Interviewer: The target is the anti-sigma factor antagonist from Campylobacterota.

Target sequence: MSISTTDLKKSKKITLLVQKFDVSNMQEIKQKINKEIKSKNSDIVIDLSFVSFLDSSGLSVLIATFKQLNAKKKKLQLCGLQEQPLELLKITQLHKIFTVINDCNSVQ

Starting nanobody sequence: QVQLVESGGGPVEAGGSLRLSCAASGRTSNINLAAWFRQAPGKEREFLSVLRWTNGVTSIADSVKGRFTMSRDPAKITVYLQMNGLKPEDTAVYYCAALDRRYSGSDLTGLDYQDWGQGTQVTVSS

Structure prediction before any mutation:
């Protein structure tokens, strides 16, 4: 199981249980995220606390998730970003698009 | 290389509680993740929980969510598994595992952890 889910008060938190989010697992994780989005009409928090490496493939899944939720007028938040994933967002300017939260425990 | 030693297992009645400990020694400064697994007789090793060492963030497997919690004591270089509401199906050997930040295992619920303890037996009687 590459993800774990937690129902929060206003949202659903999806925790990625991988150290790397990249081309090797992006399709599996994308499918599992899509299943969770279809099963509930809620805002989504993706918890990246265990992810130490993110590449363009993993990033494409986050972008697709953002667009899919936007079409349903739902929000995507990212939390728990480590150094390399946060730097990738800054270099690509996606930190301006994604709502990034430092503390995953502060999300409702 | 990190040495891991589990303790705190033993017999317990159904509904009871146990707290397992896993003490780490050796090259502990490189630990990134610690995890608990269990293996019941005739079954494959099952993921229970993972903890990120530097800040204590955890994730708990759905099968034991609400009953088991994982924590750490960085001063003792030890992780814990608190097990409540124990059931006969929780009978297993419980293993602690650790992963160095340099290792590339991609699925944290899998068995690609670098270092493993010897295991501690938990036996839950009905």
């Amino acid at each position: 199981m590459s993800i774990s889910t937690t129902d929060l008060k206003k949202s659903k938190k999806i925790t990625l249980l991988v150290q790397k989010f990249d081309v090797s697992n992006m399709q599996e994780i994308k499918q599992k995220i899509n299943k969770e989005i279809k099963s509930k009409n809620s805002d989504i928090v993706i918890d990246l606390s265990f992810v130490s490496f993110l590449d363009s493939s993993g990033l494409s899944v986050l972008i697709a998730t953002f667009k899919q939720l936007n079409a349903k007028k739902k929000k995507l938040q990212l939390c728990g970003l480590q150094e390399q994933p946060l730097e990738l967002l800054k270099i690509t300017q996606l930190h301006k698009i994604f709502t990034v939260i430092n503390d995953c425990n502060s999300v409702q | 290389q990190v040495q891991l030693v589990e303790s705190g297992g033993g017999p317990v009645e159904a509904g009871g509680s146990l707290r397992l400990s896993c003490a780490a020694s050796g090259r502990t400064s490189n630990i990134n993740l610690a995890a608990w697994f269990r293996q019941a007789p005739g079954k494959e090793r099952e993921f229970l929980s993972v903890l990120r060492w530097t800040n204590g963030v955890t994730s708990i497997a759905d099968s034991v969510k609400g009953r088991f919690t994982m924590s750490r004591d960085p001063a003792k270089i030890t992780v814990y598994l608190q097990m409540n509401g124990l059931k006969p199906e929780d009978t297993a050997v419980y293993y602690c595992a650790a992963l160095d930040r340099r290792y590339s295992g991609s699925d944290l619920t899998g068995l690609d952890y670098q270092d493993w303890g010897q295991g501690t037996q938990v036996t839950v009687s009905s």

Designer: All structures and outcomes here are computed predictions, not laboratory measurements.

Interviewer: Numbering each chain sequentially, binder Leu108 in CDR3 rests against target Leu17, Val18, Gln19 and Phe50, and shares a backbone hydrogen bond with Leu17. How would Leu108 to Gly change engagement?

Designer: It greatly weakens predicted engagement, and no reliable pose emerges. In this version of the loop, probably nothing fills the space the leucine leaves. The starting design remains the reference, the best so far, on which the next variant is built.

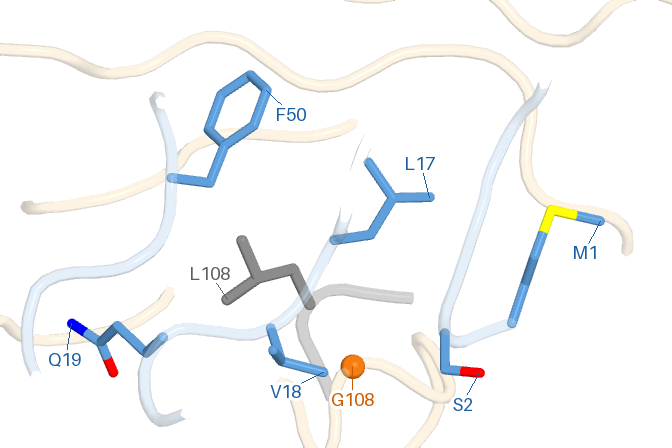
Leu108 to Gly near target Leu17, Val18, Gln19 and Phe50, with the old side chain gray, the new orange and target residues blue. Dashes in these pictures mark polar contacts in a single prediction; the text counts only contacts that most of the models share.

Interviewer: In CDR3, Gly105 and Ser106 graze the target around Gln19, while Thr109 lies against target Met1 and Leu17. Would Gly105 to Asp, Ser106 to Ala and Thr109 to Ala raise or lower binding?

Designer: Lower it, the prediction says, so the reference stands. The pose is uncertain, leaving no contacts to show whether the added charge or the trimmed side chains are responsible.

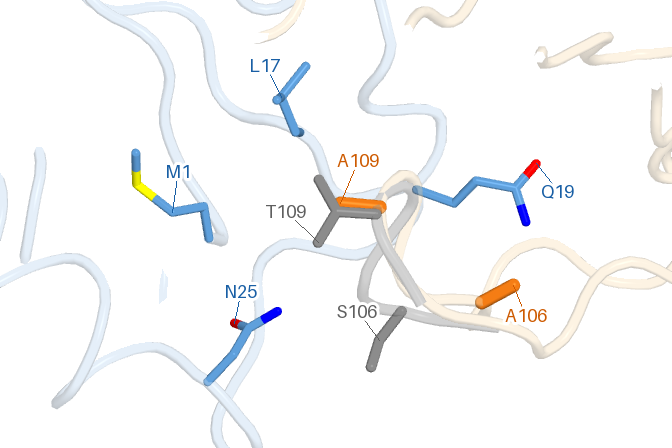
Ser106 to Ala and Thr109 to Ala, overlaid on the earlier pose near target Met1, Leu17, Gln19 and Asn25.

Interviewer: Val57 in CDR2 touches target Ser49 and Phe50. Would Val57 to Tyr be a gain or a loss?

Designer: A predicted gain, and it becomes the reference. Tyrosine keeps those contacts, reaches target Asp47 and Cys104, and hydrogen-bonds to target Lys13 and Asp47. Its ring probably covers more surface while delivering a hydroxyl to charged groups beyond valine's reach.

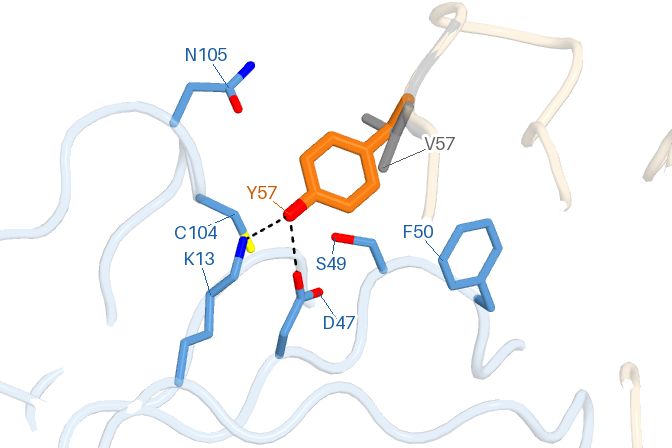
Val57 to Tyr near target Lys13, Asp47, Ser49 and Phe50.

Interviewer: Beside that tyrosine, Thr58 brushes target Phe50. Gly105 skims target Gln19 and Lys20, and Thr109 hydrogen-bonds to target Met1's backbone. Is the interaction likely to be reinforced by Tyr57 to Val, Thr58 to Ser, Gly105 to Pro and Thr109 to Pro?

Designer: No, it is predicted to be badly undermined, with no dependable pose. Losing the tyrosine plausibly contributes, and the prolines may constrain CDR3, but their effects can't be separated.

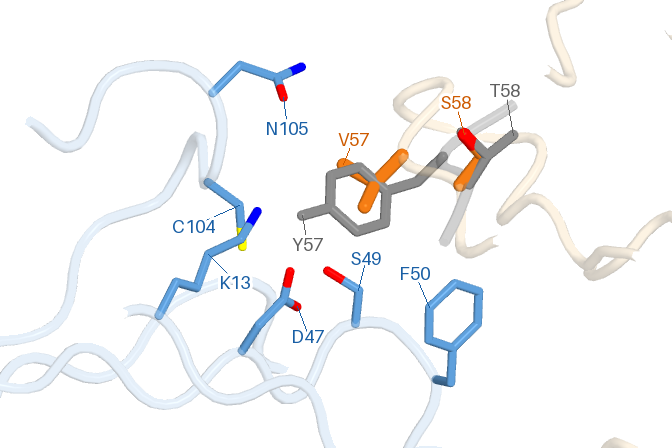
Tyr57 to Val and Thr58 to Ser near target Lys13, Asp47 and Phe50.

Interviewer: Besides that hydrogen bond, Thr109 packs against target Met1 and Leu17. In which direction does Thr109 to Ser push binding?

Designer: Nowhere much; predicted binding stays put, and the reference keeps threonine. Serine retains the hydrogen bond but loses the packing, and binder Leu99 loses its packing against target Gln19. Threonine's methyl group seems to contribute little here.

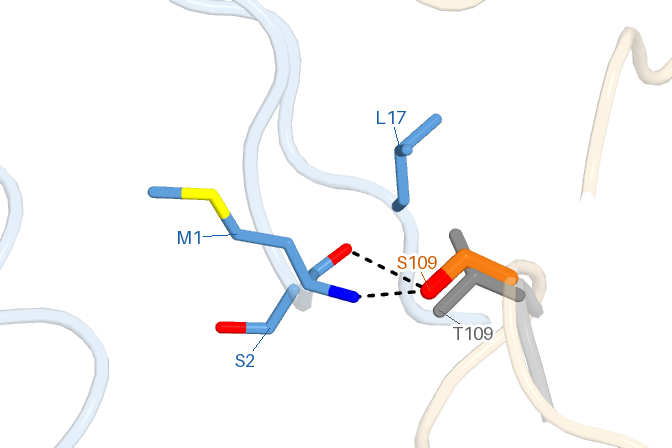
Thr109 to Ser near target Met1, Ser2 and Leu17.

Interviewer: In CDR3, then, Leu99 meets target Gln19 and Thr109 meets target Met1 and Leu17, while Leu111 has no lasting contact. How would Leu99 to Arg, Thr109 to Val and Leu111 to Phe change engagement?

Designer: They strengthen modelled engagement, and all carry forward. Arg99 hydrogen-bonds to target Gln19, Val109 keeps the packing without the hydrogen bond, and Phe111 has no steady partner. Binder Ile60 and Asp62 gain hydrogen bonds along target Ser4 and Thr5, while binder Asn32 and Tyr103 lose theirs to Gln19. Arginine may suit that polar amide better than leucine, though no mutation is isolated.

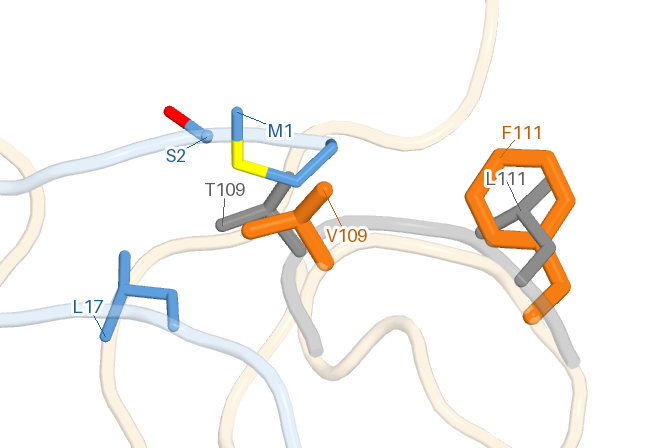
Thr109 to Val and Leu111 to Phe near target Met1, Ser2 and Leu17.

Interviewer: Tyr57 bonds to target Lys13 and Asp47, Arg99 bonds to target Gln19, which Gly105 grazes, and Val109 covers target Met1 and Leu17. Would Tyr57 to Val, Arg99 to Leu, Gly105 to Leu and Val109 to Thr raise or lower binding?

Designer: They are expected to lower it. Val57 touches only target Phe50, and Leu99 hardly reaches Gln19. Leu105's backbone bonds to Gln19 and Thr109 bonds to Met1, but binder Ser104 and Ser106 lose backbone bonds to the target. The new bonds apparently fail to cover the losses.

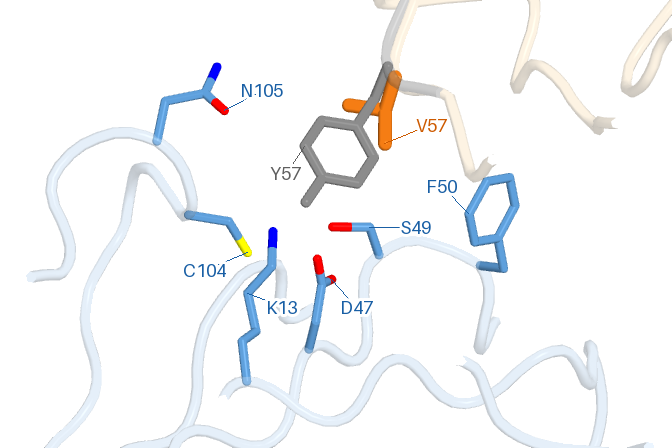
Tyr57 to Val near target Lys13, Asp47, Ser49 and Phe50.

Interviewer: Arg52 in CDR2 lies against target Phe50 and Gln82, Tyr57 also meets Phe50, and Gln114 in CDR3 has no stable contact. Would Arg52 to Lys, Tyr57 to Val and Gln114 to Asp be a gain or a loss?

Designer: A computed loss. Lys52 and Val57 keep only target Phe50, and Asp114 stays unengaged, though binder Ser106 gains a bond to target Gln19's backbone. The shorter reach of CDR2 is the likely cost.

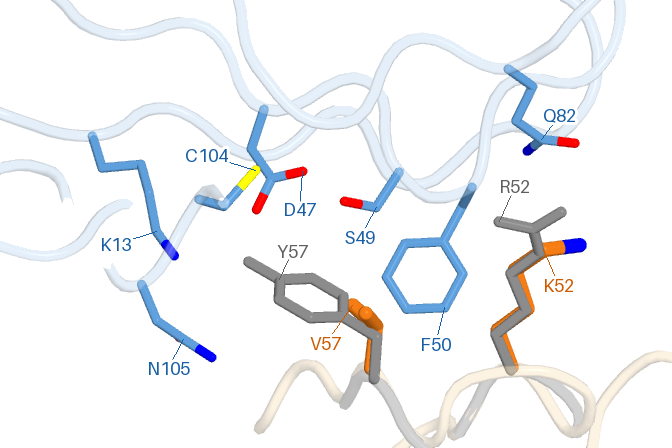
Tyr57 to Val and Arg52 to Lys near target Lys13, Asp47, Phe50 and Gln82.

Interviewer: Ala34 in CDR1 has no steady contact, Gly105 grazes target Gln19, and Leu108 still sits against target Leu17, Val18, Gln19 and Phe50. Is the interaction likely to be reinforced by Ala34 to Met, Gly105 to Pro and Leu108 to Gly?

Designer: Yes, reinforced in the prediction, making this the reference. Met34 finds no partner, Pro105 presses on target Gln19 and Lys20, and Gly108's backbone bonds to target Ser24 and Asn25. Binder Gly110 now supplies the backbone bond to target Leu17, and framework Phe47 meets target Met1 and Leu17, while binder Leu33, Ser104 and Ser106 give up contacts. Since Gly108 alone hurts the starting design, its value seems to depend on surroundings that let CDR3 settle differently.

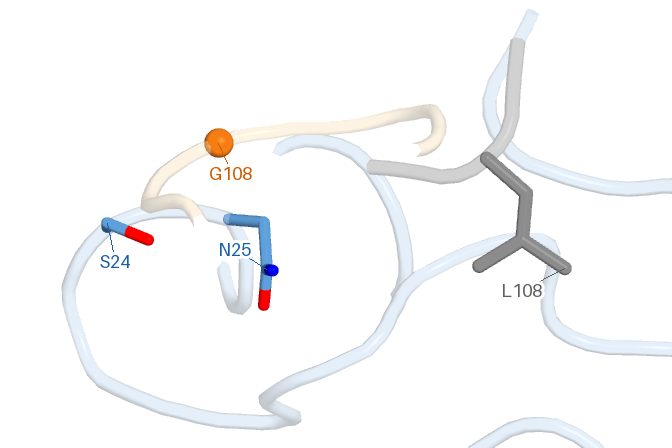
Leu108 to Gly near target Ser24 and Asn25, with the old binder overlaid on the new pose.

Interviewer: Binder Val50 in CDR2 touches target Phe50, Ser106 skims target Gln19 and Lys20, Val109 meets target Met1, Ser2 and Val18, and Gly110 pairs with target Leu17. In which direction do Val50 to Met, Ser106 to Gln, Val109 to Phe and Gly110 to Trp push binding?

Designer: Steeply downward in the model, with no trustworthy pose. Every replacement is larger, so crowding is plausible, though I can't say where.

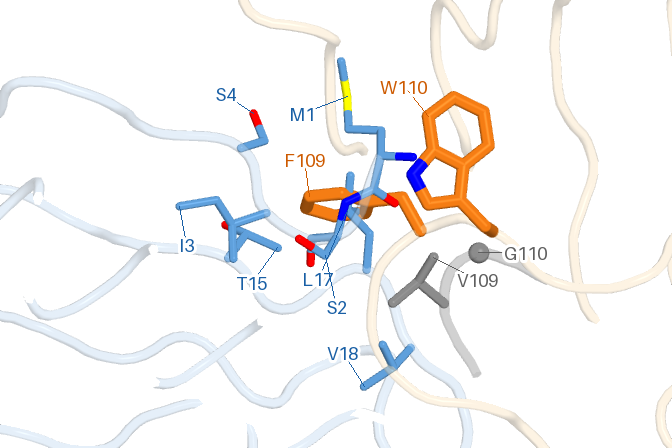
Val109 to Phe and Gly110 to Trp, overlaid on the earlier pose near target Met1, Ser2, Leu17 and Val18.

Interviewer: Tyr57 holds target Lys13 and Asp47, Arg99 and Pro105 meet target Gln19, and Val109 lies by the target's amino terminus. How would Tyr57 to Val, Arg99 to Leu, Pro105 to Leu and Val109 to Thr change engagement?

Designer: They sharply weaken predicted engagement, and the binder can't be placed reliably. Removing polar contacts along with proline's restraint on the loop may unsettle both CDR2 and CDR3.

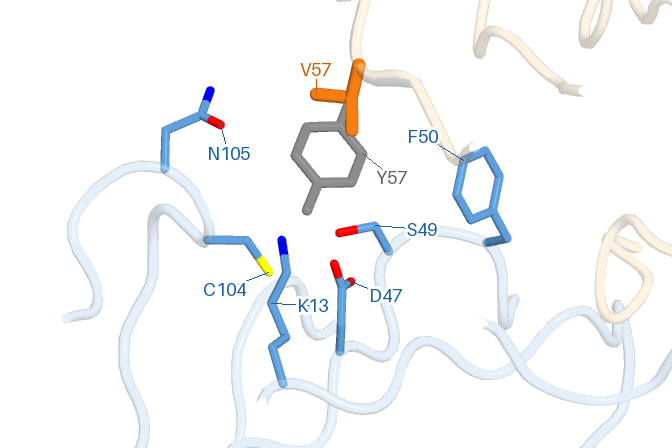
Tyr57 to Val, overlaid on the earlier pose near target Lys13, Asp47 and Phe50.

Interviewer: Tyr57 and Val109 have those same partners, and Gly108 bonds to target Ser24 and Asn25. Would Tyr57 to Val, Gly108 to Leu and Val109 to Leu raise or lower binding?

Designer: Lower it a great deal, by prediction, leaving the pose unresolved. Leucine at 108 may no longer fit the rearranged loop, but the missing tyrosine could explain the drop too.

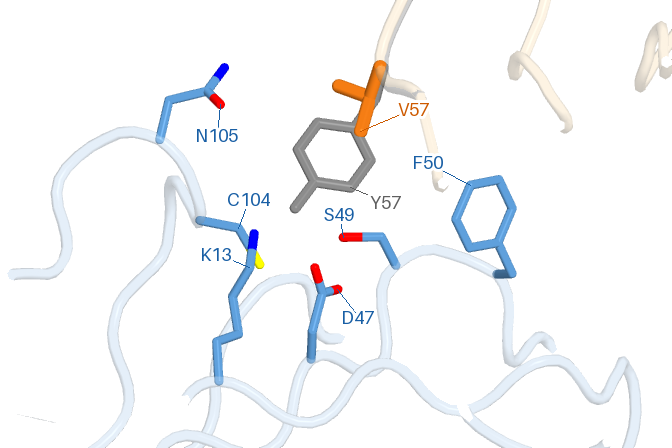
Tyr57 to Val, overlaid on the earlier pose near target Asp47, Ser49, Phe50 and Cys104.

Interviewer: Leu51 in CDR2 brushes target Phe50, Tyr57 bonds to target Lys13 and Asp47, and Gly110 pairs with target Leu17's backbone. Is the interaction likely to be reinforced by Leu51 to Ile, Tyr57 to Lys and Gly110 to Pro?

Designer: No, the model has it severely undermined, without a convincing pose. Lysine lacks the ring and brings positive charge near target Lys13, while proline restricts the backbone and has no amide hydrogen to donate. Either could be costly.

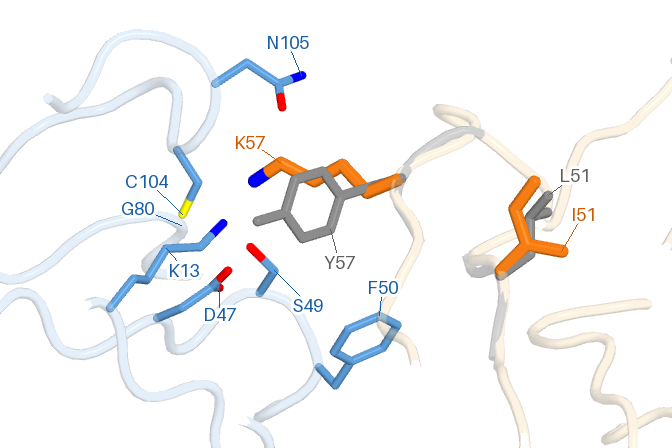
Tyr57 to Lys and Leu51 to Ile, overlaid on the earlier pose near target Lys13, Asp47 and Phe50.

Interviewer: Asn32 in CDR1 and Ser106 only graze target Gln19, while Gly108 bonds to target Ser24 and Asn25. In which direction do Asn32 to Gly, Ser106 to Leu and Gly108 to Ala push binding?

Designer: Far downward, as computed, and the placement is uncertain. This loop may need glycine's backbone freedom at 108, although the accompanying mutations prevent a firm conclusion.

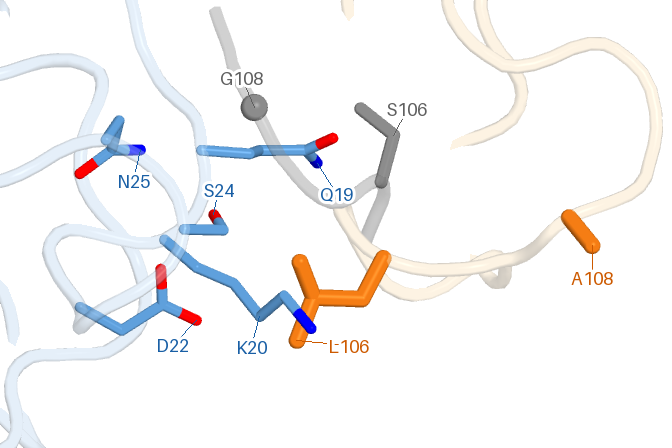
Ser106 to Leu and Gly108 to Ala, overlaid on the earlier pose near target Gln19, Lys20, Ser24 and Asn25.

Interviewer: Tyr57 covers target Asp47, Ser49, Phe50 and Cys104, and reaches target Lys13. Would Tyr57 to Val alone be a gain or a loss?

Designer: A large predicted loss. Valine keeps Ser49 and Phe50 but loses the rest, hydrogen bonds included. Binder Phe47 releases target Leu17 and binder Asp62 releases target Ser4, though binder Ser59 and Ser106 gain bonds. This isolates the tyrosine's value and suggests that it steadies the wider interface.

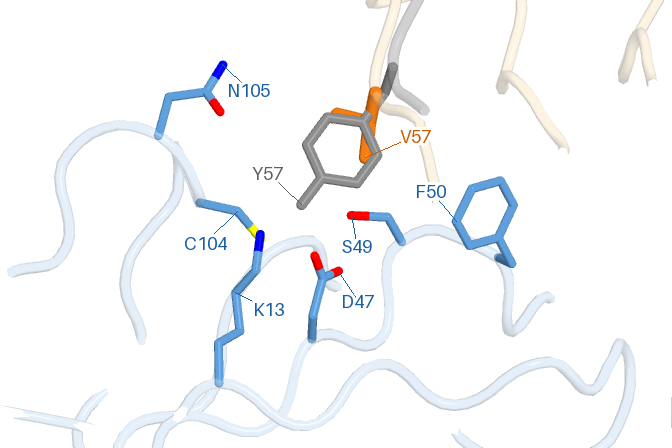
Tyr57 to Val near target Lys13, Asp47, Ser49, Phe50 and Cys104.

Interviewer: Asp107 in CDR3 forms a salt bridge with target Lys20, touches target Ser24 and lies near target Asp22. Ser29 in CDR1, Thr54 in CDR2 and Tyr113 in CDR3 lack steady contacts. How would Ser29 to Gly, Thr54 to Ile, Asp107 to His and Tyr113 to Phe change engagement?

Designer: They strengthen predicted engagement and join the reference. His107 rests on Lys20 and hydrogen-bonds to Asp22, while the other new residues remain unengaged. Binder Ser59 takes over hydrogen bonding to target Ser4 from binder Ile60, Asp62 and Lys65. Relieving repulsion between the aspartates may outweigh the lost salt bridge, but histidine isn't tested alone.

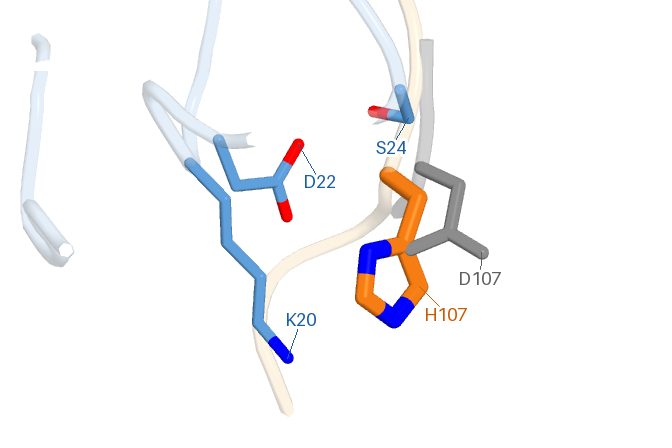
Asp107 to His near target Lys20, Asp22 and Ser24.

Interviewer: Gly110 still pairs with target Leu17's backbone. Relative to the reference, would Gly110 to Tyr raise or lower binding?

Designer: It is expected to lower it greatly. Tyrosine touches target Met1, Ser2 and Val18, and bonds to target Glu28 and Gln19's backbone. But the Leu17 bond disappears, binder Val109 loses Ser2 and Val18, and the bonds to target Ser4 switch back. The ring apparently displaces its neighbor and shifts the loop, so added contacts need not help.

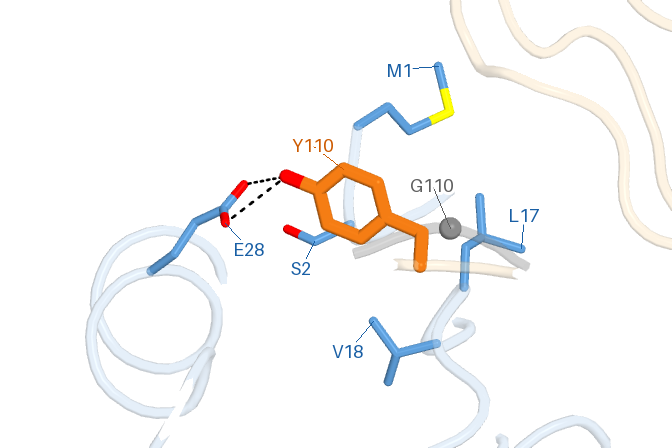
Gly110 to Tyr near target Met1, Ser2, Leu17, Val18 and Glu28.

Interviewer: Arg52 meets target Phe50 and Gln82, Gly108 bonds to target Ser24 and Asn25, and Val109 touches target Ser2 and Val18. Would Arg52 to Tyr, Gly108 to His and Val109 to Leu be a gain or a loss?

Designer: A heavy loss in the prediction, with no settled pose. Extra bulk in the close-fitting CDR3 may be responsible, as may replacing the flexible arginine with a rigid ring.

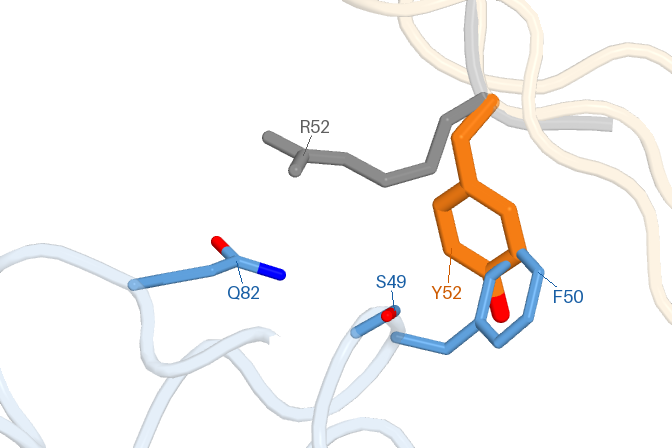
Arg52 to Tyr, overlaid on the earlier pose near target Ser49, Phe50 and Gln82.

Interviewer: Ser59 in CDR2 contacts target Ser4 and Phe50, His107 meets target Lys20 and Asp22, and Gly110 pairs with target Leu17. Phe111 now lies against target Leu17, Val18, Gln19 and Phe50. Is the interaction likely to be reinforced by Ser59 to Ala, His107 to Phe, Gly110 to Glu and Phe111 to Ser?

Designer: No, it is computed to be strongly undermined, and no clear pose forms. Phe111 covers the patch Leu108 covers in the starting design, so serine probably leaves it bare. Lost hydrogen bonds and a charged side chain at 110 could also contribute.

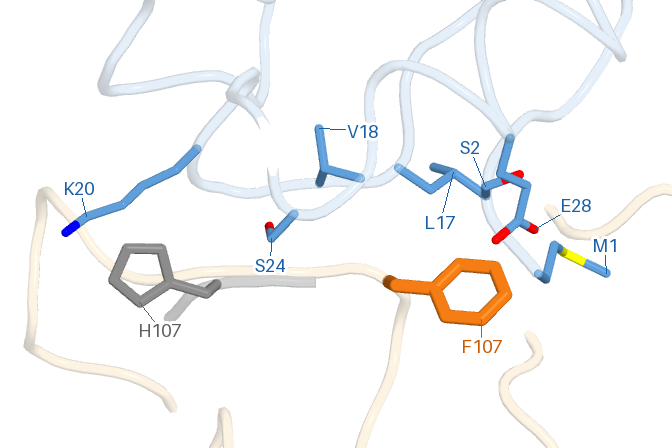
His107 to Phe, overlaid on the earlier pose with target Leu17, Val18, Lys20 and Ser24.

Interviewer: Which design is best overall?

Designer: The one predicted to bind far better than the start, carrying Ser29 to Gly, Ala34 to Met, Thr54 to Ile, Val57 to Tyr, Leu99 to Arg, Gly105 to Pro, Asp107 to His, Leu108 to Gly, Thr109 to Val, Leu111 to Phe and Tyr113 to Phe.

Its sequence: QVQLVESGGGPVEAGGSLRLSCAASGRTGNINLMAWFRQAPGKEREFLSVLRWINGYTSIADSVKGRFTMSRDPAKITVYLQMNGLKPEDTAVYYCAARDRRYSPSHGVGFDFQDWGQGTQVTVSS

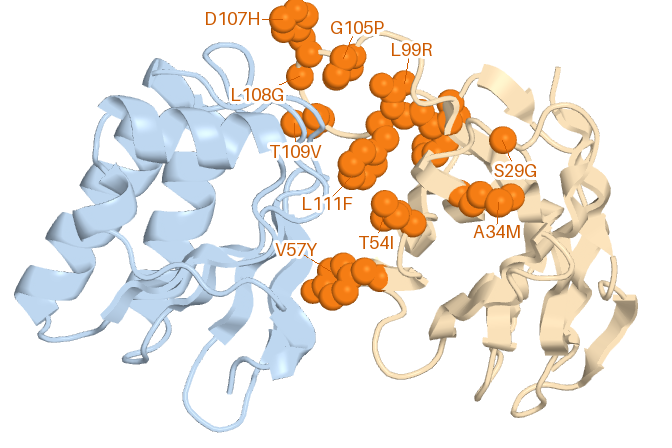
The whole final complex, with the target pale blue, the binder pale orange and side chains that differ from the start as orange spheres.

Interviewer: What does this target want from a binder?

Designer: Most clearly, the predictions favor tyrosine at binder position 57, with its ring against target Phe50 and its hydroxyl toward target Lys13 and Asp47. Binder Val50, Arg52 and Ser59 surround the same phenylalanine.

They also favor a large hydrophobic side chain over target Leu17, Val18 and Phe50, supplied by binder Leu108 or Phe111 depending on how CDR3 lies. In the final arrangement, Gly108 and Gly110 bond through their backbones, with a compact Val109 between them. Binder Arg99, Pro105 and His107 appear to suit the target's polar loop from Gln19 to Asp22, though that evidence comes from combined mutations.

The predictions argue against valine at 57 and bulk at 110 and, less directly, against enlarging 108 once the loop has rearranged or placing a negative charge beside target Asp22.